Editing a nanobody against dephospho-CoA kinase

The target is dephospho-CoA kinase from Streptococcus mutans serotype c: MTKIIGITGGIASGKSTITNYLRQKGYQVIDADQVVHDLQANGGRLYQALVNWLGTAILNEAGELNRPKLSQLIFSSPDNLAKSSQLQNAIIRQELETRRDQLAKTEAIFFMDIPLLIEQNYRDWFDEIWLIAVSPETQIKRLKQRNGYSQEEAQQRLASQMPLQAKKVYADQIIDNNKTVENTKMQVDSQLRRLQNE

The starting nanobody, numbered sequentially along its chain, is: QWQLVESGGGLVQAGGSLRLSCTASGFINSNWARGWYRQTAGNEREWVAFIDQDGDTFYADSVKGRFTISRDNAKNTVYLQMNSLKPEDTAVYYCATGNNFRFPGTSWGQGTPVTVSS

Here is the predicted structure of the unmutated complex.
């Protein structure tokens, strides 16, 4: 019976450490951000739907989506803003569902990395949800190092998000990414052994 | 889920200035596009300005040169600086988000009223 694992995390939690490791071990990981990128490329389903809706005026000379023009057309009308949200989310969800169902035919265990997994109501898709977690102190440190935030700015940014602690309620497993990469990999290995034995 | 909260509206004389704020709470990513819209009684909402994911800004013709949209990612807040206000700018101003291709759905705040007296 296929095990389908959703991966989520908070700001600056380091999800890529886990997803890269899983791929190195030979597991399939569907990356929702990459799926969206593929759908927006020339000939993709989002590309086609947006062109069908708004016409070729949203394309640059190379035939790619002109993001400034697309944003203008969508944001310049409240009705367009609503339609864009419904149309694009529906296509993205359908594509993710298709890829999920295809892997379920061939894989004993696979993973999906979906930003906003909890917020966008994807929880029912998964046998388990793994939360990649770090302490608030680690989040602040990484925000300062990677984004150039001051201490106060990092604290404000973190306060404007759902805390990782509140996300723990929705997770079946927590992978602690505060320590070394090796420590994180050991936790992942333990979870993989458990899943293989169930 | 998340909320957008508009603030900063009020009564101002023509030629004056106001700064509106749109603060997001919950799971809205600070790099999402956000727009300002306005509505007068009996009319549909109209677009005023937006800032996209890359930080590029766009304005309706009626406000170009007078209004400036900006973003503070750390506070998850988008501002609309309104200068040289005219009585025609009188409206309820609304903020919305939703055009980053991973949309959480359309969300509107409660609006913040702006009255420009002659």
């Amino acid at each position: 019976m296929t095990k389908i694992i959703g991966i989520t995390g908070g700001i600056a939690s380091g999800k890529s450490t886990i997803t890269n490791y899983l791929r190195q071990k030979g597991y399939q990981v569907i990356d929702a951000d990459q799926v969206v990128h593929d759908l927006q490329a020339n000939g993709g389903r989002l590309y086609q739907a947006l062109v069908n809706w708004l016409g070729t005026a949203i394309l640059n000379e190379a035939g790619e989506l002109n993001r400034p023009k697309l944003s203008q057309l969508i944001f310049s009308s409240p009705d367009n803003l609503a339609k864009s949200s419904q149309l694009q989310n529906a296509i993205i969800r359908q594509e993710l569902e298709t890829r999920r169902d295809q892997l379920a035919k061939t894989e004993a265990i696979f993973f999906m990395d979906i930003p906003l997994l909890i917020e966008q109501n994807y929880r029912d898709w998964f046998d388990e949800i793994w939360l990649i977690a770090v302490s608030p102190e680690t989040q602040i440190k990484r925000l300062k190092q990677r984004n150039g935030y001051s201490q106060e700015e990092a604290q404000q940014r973190l306060a404007s998000q759902m805390p990782l602690q509140a996300k723990k309620v929705y997770a079946d497993q927590i992978i602690d990414n505060n320590k070394t990469v090796e420590n994180t990999k050991m936790q992942v290995d333990s979870q993989l052994r458990r899943l293989q034995n169930e | 889920q998340w909320q957008l909260v508009e603030s900063g509206g009020g009564l101002v004389q023509a030629g004056g200035s106001l700064r509106l704020s749109c603060t997001a709470s919950g799971f809205i990513n600070s790099n999402w596009a956000r727009g300002w819209y306005r509505q007068t009684a009996g009319n549909e909402r109209e677009w005023v300005a937006f800032i996209d994911q890359d930080g590029d800004t766009f304005y309706a013709d009626s406000v170009k040169g007078r209004f400036t949209i900006s973003r503070d990612n750390a506070k998850n807040t988008v501002y609309l600086q309104m200068n040289s206000l005219k009585p025609e700018d009188t409206a309820v101003y609304y903020c919305a988000t939703g055009n980053n291709f991973r949309f959480p759905g359309t969300s509107w705040g409660q609006g913040t009223p702006v009255t420009v007296s002659s």

Every structure and binding outcome here comes from computation, and none from experiment.

What does F27→W + G35→I + F50→M + P104→I do to the starting design, the first baseline? The modelled interaction gets weaker, and the edits are dropped. Binder F50 had rested against target S71, Q72 and F75, while the other three residues made only glancing contact. Losing that ring may be the cost, but the variant cannot be placed reliably on the target.

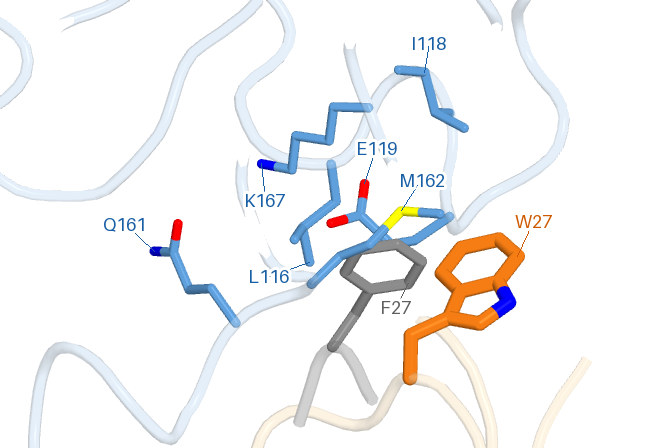
Binder edit F27→W, with the old side chain gray, the new one orange, and target residues including I118, E119 and Q161 blue. Dashes in these pictures mark polar contacts in a single prediction; some don't hold up in repeat predictions, and the text doesn't count them.

How does N29→V + W32→Y + N99→D + F101→T fare? The modelled interaction stays about level, so the baseline stands. Binder W32 had lain against target L116, and binder F101 against target Q40, R67 and L70. Shrinking both brings no net penalty here, though the new pose is too uncertain to show why.

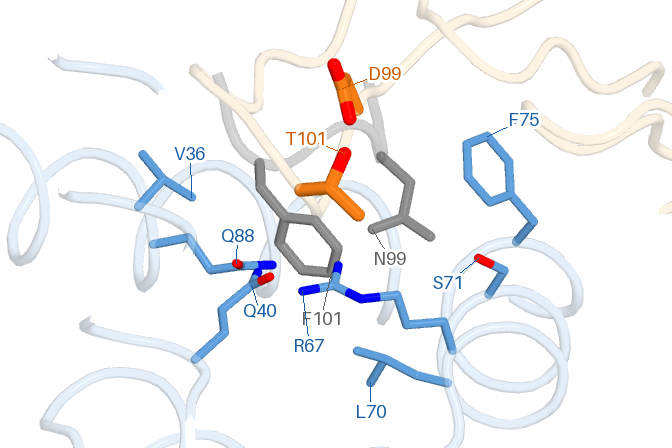
F101→T + N99→D with target Q40, R67, L70 and Q88.

What follows from G26→N + F101→I + R102→Q? The result is a weaker modelled interaction, and nothing is kept. Neutral glutamine cannot reproduce the salt bridge from binder R102 to target D33. That may contribute, but there is no dependable pose to check.

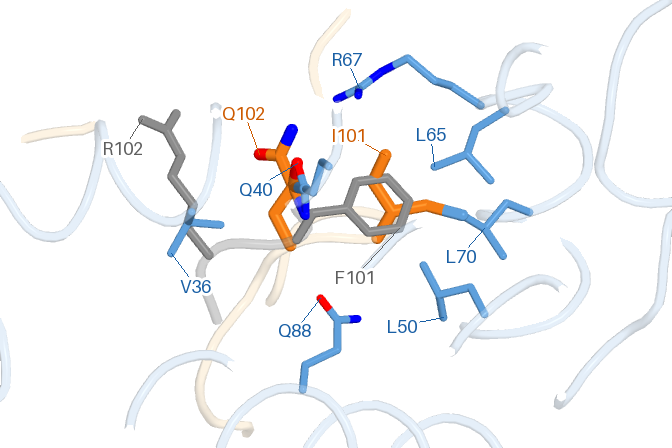
F101→I + R102→Q with target Q40, R67 and L70, the old binder overlaid on the new pose.

What about A33→Y + N99→Q + R102→H? Again the modelled interaction weakens, leaving the baseline in place. Tyrosine may crowd the spot where binder A33 met target F75, and mostly uncharged histidine is a poor salt-bridge partner for target D33. The new contacts are uncertain.

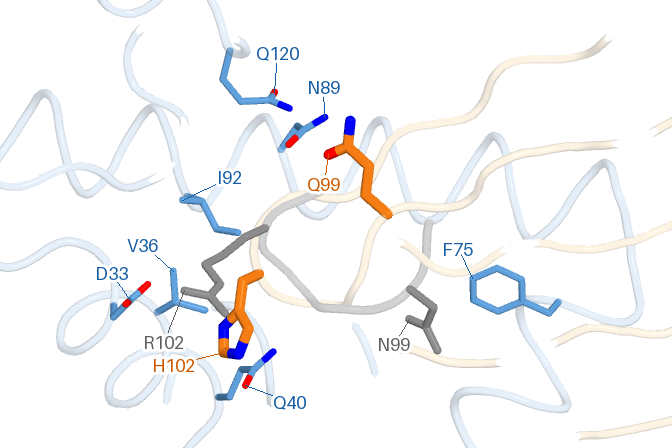
R102→H + N99→Q with target D33, V36 and I92.

Where does G26→Y + G35→F + F58→I lead? It weakens the modelled interaction and is discarded. Binder G26 had shared a backbone hydrogen bond with target S160, and binder F58 had leaned on target Q72. Large rings in place of glycines could strain the nanobody, although no trustworthy pose confirms this.

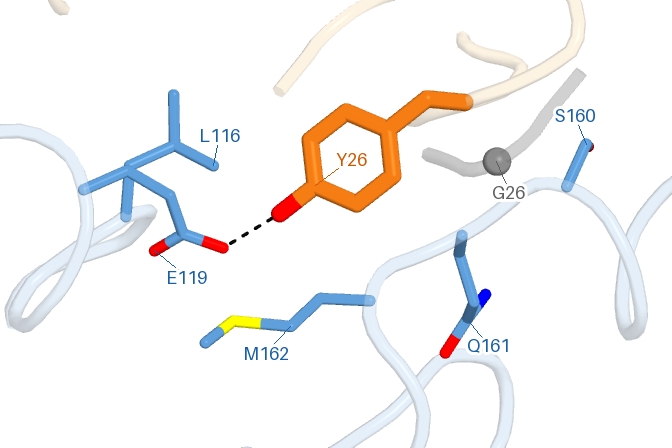
G26→Y with target S160, Q161 and M162, the old binder overlaid on the new pose.

How does G26→A + W32→L + R34→L compare? The modelled interaction comes out weaker, so the baseline holds. These CDR1 edits put the backbone bond to target S160 and the tryptophan contact with target L116 at risk. With the variant's placement unresolved, no single edit can be blamed.

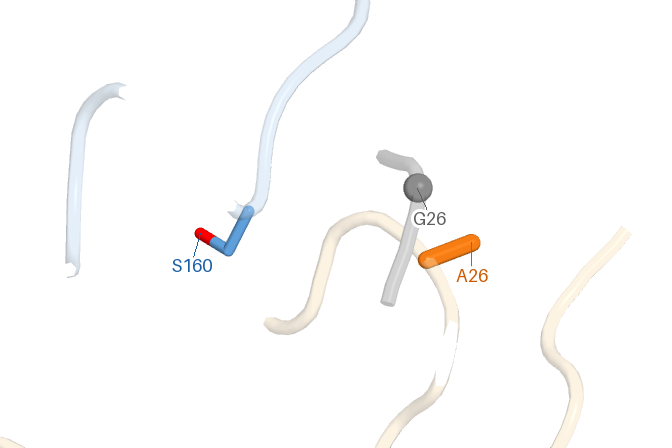
G26→A with target S160.

What happens with N29→L + W32→Y + F101→Y + F103→G? There is little change in the modelled interaction, and the edits are not kept. Binder positions 32 and 101 stay aromatic, and binder F103 had only brushed target N89 and Q120. Perhaps little is lost, but the new arrangement is uncertain.

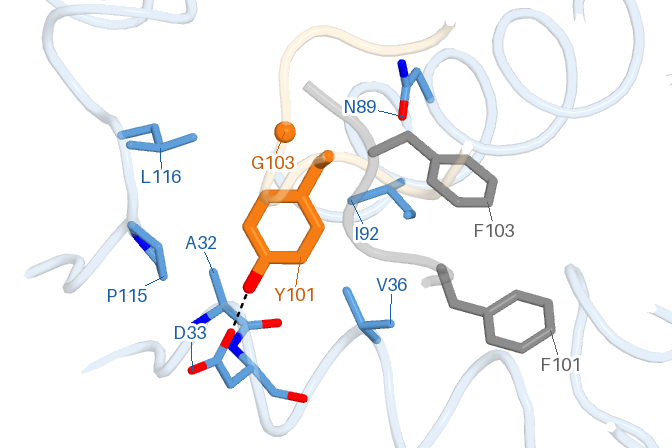
F101→Y + F103→G with target D33, V36 and I92, the old binder overlaid on the new pose.

What is the effect of R34→G + F101→S + T106→V? The modelled interaction gets weaker, and the set is dropped. Serine cannot cover target Q40, R67 and L70 as binder F101 did, and glycine at binder position 34 may loosen the fold. Without a credible pose, both remain conjectures.

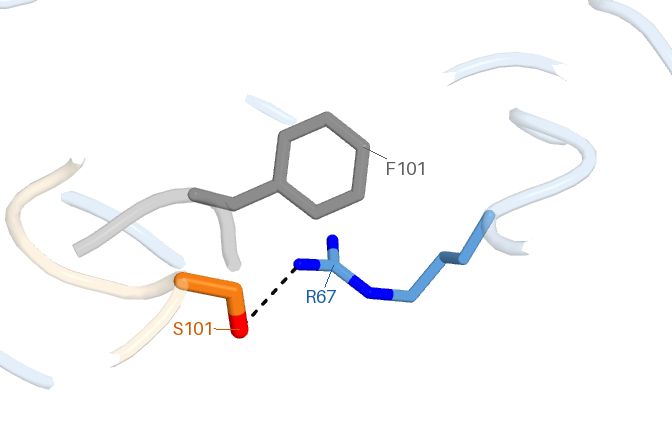
F101→S with target R67, the old binder overlaid on the new pose.

How does F101→S + R102→W + P104→V fare? The modelled interaction gets stronger, and all three edits enter the baseline. Binder S101 trades ring packing for a hydrogen bond to target Q40. Binder W102 gives up the salt bridge to target D33 and settles against target V36, I92 and Y122, while binder V104 only grazes target S85.

A broad indole plausibly suits that largely nonpolar patch. F101→S also appeared in the previous, weaker variant, so the accompanying edits evidently matter.

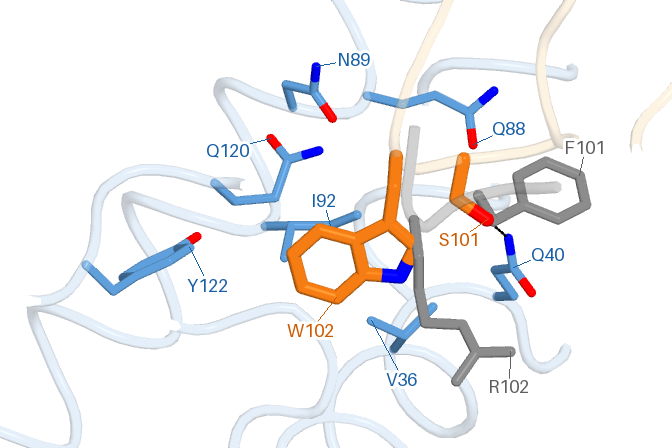
R102→W + F101→S with target V36, Q40, I92 and Y122.

What does D52→A + G98→L + N100→I + F103→G do? It leaves the modelled interaction about the same and is not carried forward. Binder L98 reaches target I74, F75 and L81. Binder I100 lies against target R67 and L70, its backbone bond moving from target Q88 to Q40. Removing the binder's F103 ring might offset these gains, but its contacts were faint, so the tie is not clearly explained.

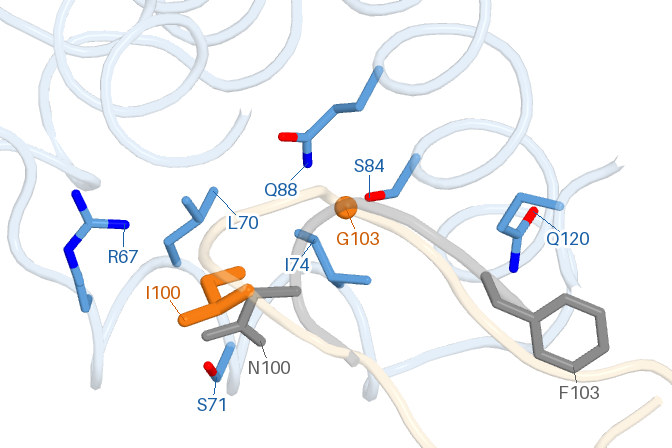
N100→I + F103→G with target R67, L70, S84 and Q88.

What comes of F58→S + S101→T? This step weakens the modelled interaction, and the baseline stays. Binder S58 scarcely reaches target Q72, where the ring had rested. Binder T101 loses serine's hydrogen bond to target Q40 and makes only light contacts. New packing of binder F27 against target M162 and Y170 apparently does not compensate.

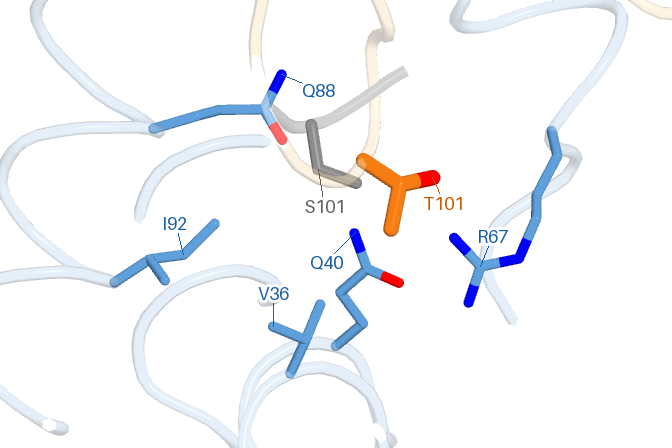
S101→T with target V36, Q40 and R67.

And G98→L + S101→T? The modelled interaction strengthens, making this the new baseline. Where glycine hardly met target F75, binder L98 fits against target S71, I74 and F75. The pose shifts: binder T101 sits against target D33 and V36 and hydrogen-bonds through its backbone to target Q40 and R67. The backbone of binder N100 also bonds to target R67.

Leucine may fill a hydrophobic gap while threonine helps reseat CDR3. Neither edit brought a gain with its earlier partners, so the credit goes to the pair.

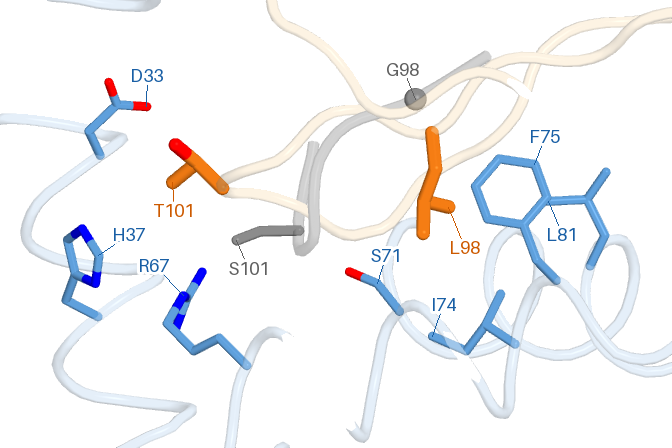
S101→T + G98→L with target D33, R67, I74 and F75, the old binder overlaid on the new pose.

How does S30→W + T101→F compare? The modelled interaction is weaker, and both edits are dropped. Binder W30 swaps a hydrogen bond to target R157 for packing there and contact with target S160. Binder F101 spreads over target D33, V36, H37 and R67, but the backbone bonds from binder positions 100 and 101 to target R67 disappear. The added bulk seems not to repay the lost polar contacts.

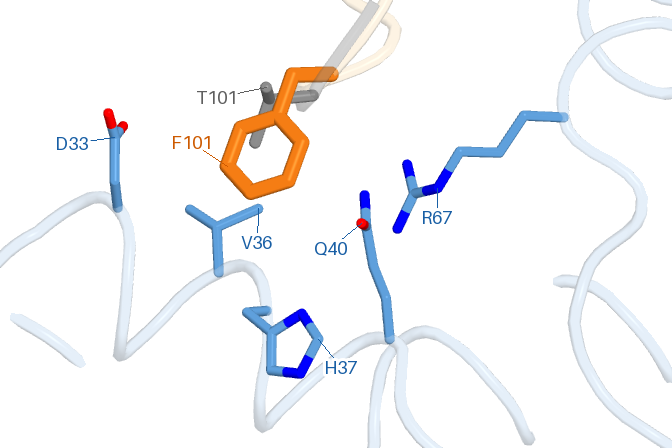
T101→F with target D33, V36, H37 and R67.

What follows from D52→A + Q53→T + F58→S + N100→I? A stronger modelled interaction results, and all four edits are kept. Binder S58 now hydrogen-bonds to target Q72, which it did not do when tried earlier. Binder I100 retains the backbone bond to target R67, and binder A52 and T53 have no consistent partner.

Elsewhere, binder W32, A96 and W102 gain packing against target L116, F75 and I114 respectively, while some contacts fade, including binder A33 with target F75. The benefit may come from an overall resettling that no single edit explains.

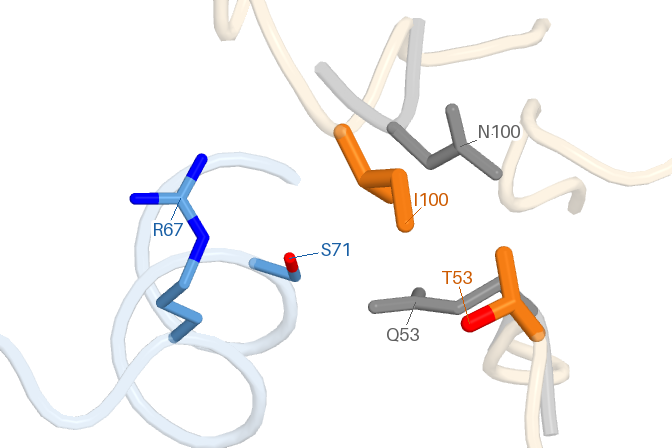
N100→I + Q53→T with target R67 and S71.

What happens with F50→M + T97→V + F103→W + G105→E? The modelled interaction gets much weaker, and the baseline is retained. In that baseline, binder F103 nestles among target Q40, R67, L70, S71, I74 and Q88, and the backbone of binder G105 bonds to target S85. Tryptophan and glutamate may be too large for these places, and the binder's F50 ring is lost too. No reliable pose separates these possibilities.

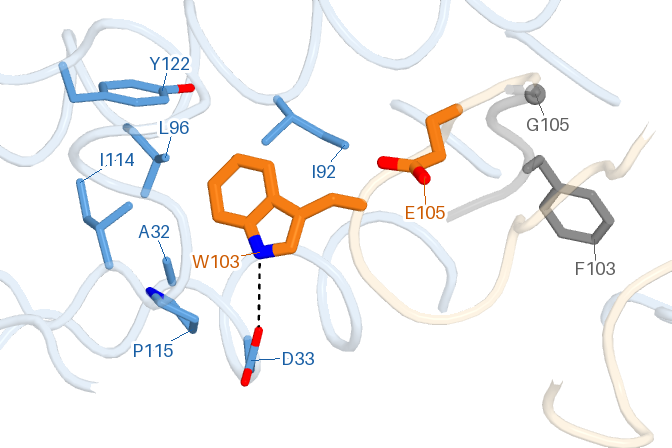
F103→W + G105→E with target D33, I92 and Y122, the old binder overlaid on the new pose.

Where does F27→K + A33→V + G35→M + F50→T lead? The modelled interaction holds roughly steady, so nothing is adopted. Binder position 27 leaves target G10, I118 and K167 for Q161, and binder T50 keeps only target F75 of the old ring's partners. Binder M35 adds nonpolar contact with target F75 and L81, which, with new hydrogen bonds from CDR1, may balance the losses.

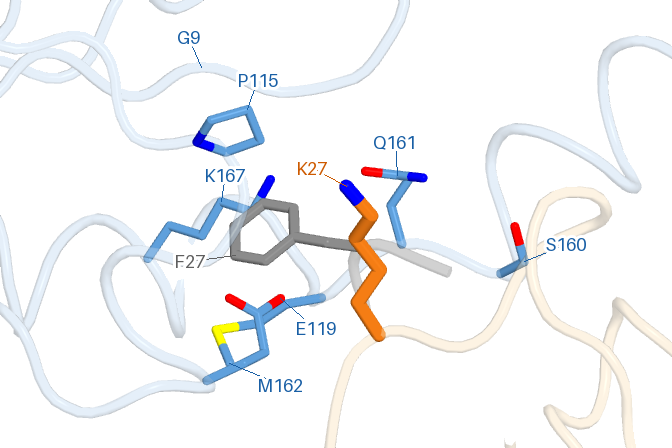
F27→K with target E119, Q161 and K167.

What does F50→P + T101→G do? It weakens the modelled interaction sharply and is rejected. Binder P50 still meets target Q72 and F75, but binder G101 loses both the packing against target D33 and H37 and the backbone bonds to target Q40 and R67. The pose shifts. Glycine may leave the loop too flexible, and proline may distort its strand.

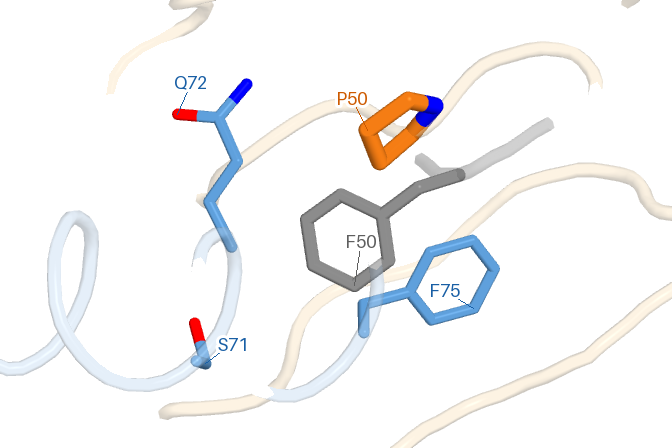
F50→P with target S71, Q72 and F75.

How does F27→H + F50→N + F103→L fare? The modelled interaction gets weaker, so the baseline stands. Binder H27 only skims the target, and binder L103 keeps target L70, I74 and Q88 but loses Q40, R67 and S71. A hydrogen bond from binder N50 to target Q72 apparently cannot make up for the reduced packing.

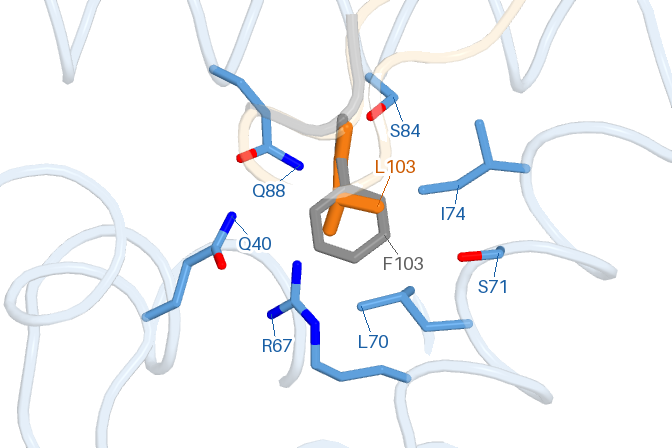
F103→L with target Q40, R67, L70, I74 and Q88.

What is the effect of L98→G + T101→F? The modelled interaction becomes far weaker, and neither edit is kept. Binder G98 gives up target S71 and I74 and hardly reaches F75. As the pose shifts, binder Y37 and W47 also lose their packing against target F75. Binder F101 retains the backbone bonds to target Q40 and R67, which points to the missing leucine as the larger cost, though the edits are not separated.

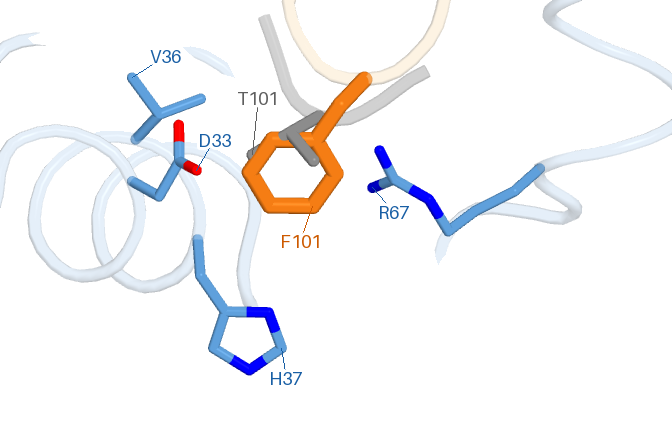
T101→F with target D33, V36, H37 and R67.

The best design overall comes from the fourteenth step and carries D52→A + Q53→T + F58→S + G98→L + N100→I + F101→T + R102→W + P104→V. Its modelled interaction is far stronger than the starting design's, and its interface is predicted with moderate confidence.

Its sequence is: QWQLVESGGGLVQAGGSLRLSCTASGFINSNWARGWYRQTAGNEREWVAFIATDGDTSYADSVKGRFTISRDNAKNTVYLQMNSLKPEDTAVYYCATLNITWFVGTSWGQGTPVTVSS

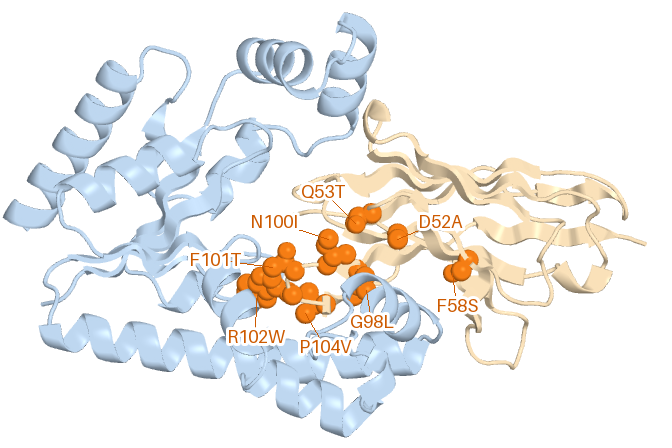
The whole final complex, with the target pale blue, the binder pale orange and side chains that differ from the start as orange spheres.

The predictions favor a largely hydrophobic CDR3 held by backbone hydrogen bonds, although every edit was tested alongside others. Binder position 98 suits leucine against target I74 and F75. Binder position 102 suits tryptophan against target V36, I92, I114 and Y122, where it also hydrogen-bonds to target D33. Once the loop is seated, phenylalanine at binder position 103 fits beside target L70 and I74. Alongside binder L98, compact threonine is preferred at position 101, its backbone bonding to target Q40 and R67.

Outside that loop, the predictions favor aromatic binder residues Y37, W47 and F50 around target F75, and binder F27 against target I118. Serine at binder position 58 appears acceptable when it can hydrogen-bond to target Q72. The changes to avoid, judging from the weaker combinations, are replacing binder G26, returning position 98 to glycine, putting glycine or phenylalanine at 101, resizing the seated F103, and removing the F50 ring without adding packing nearby.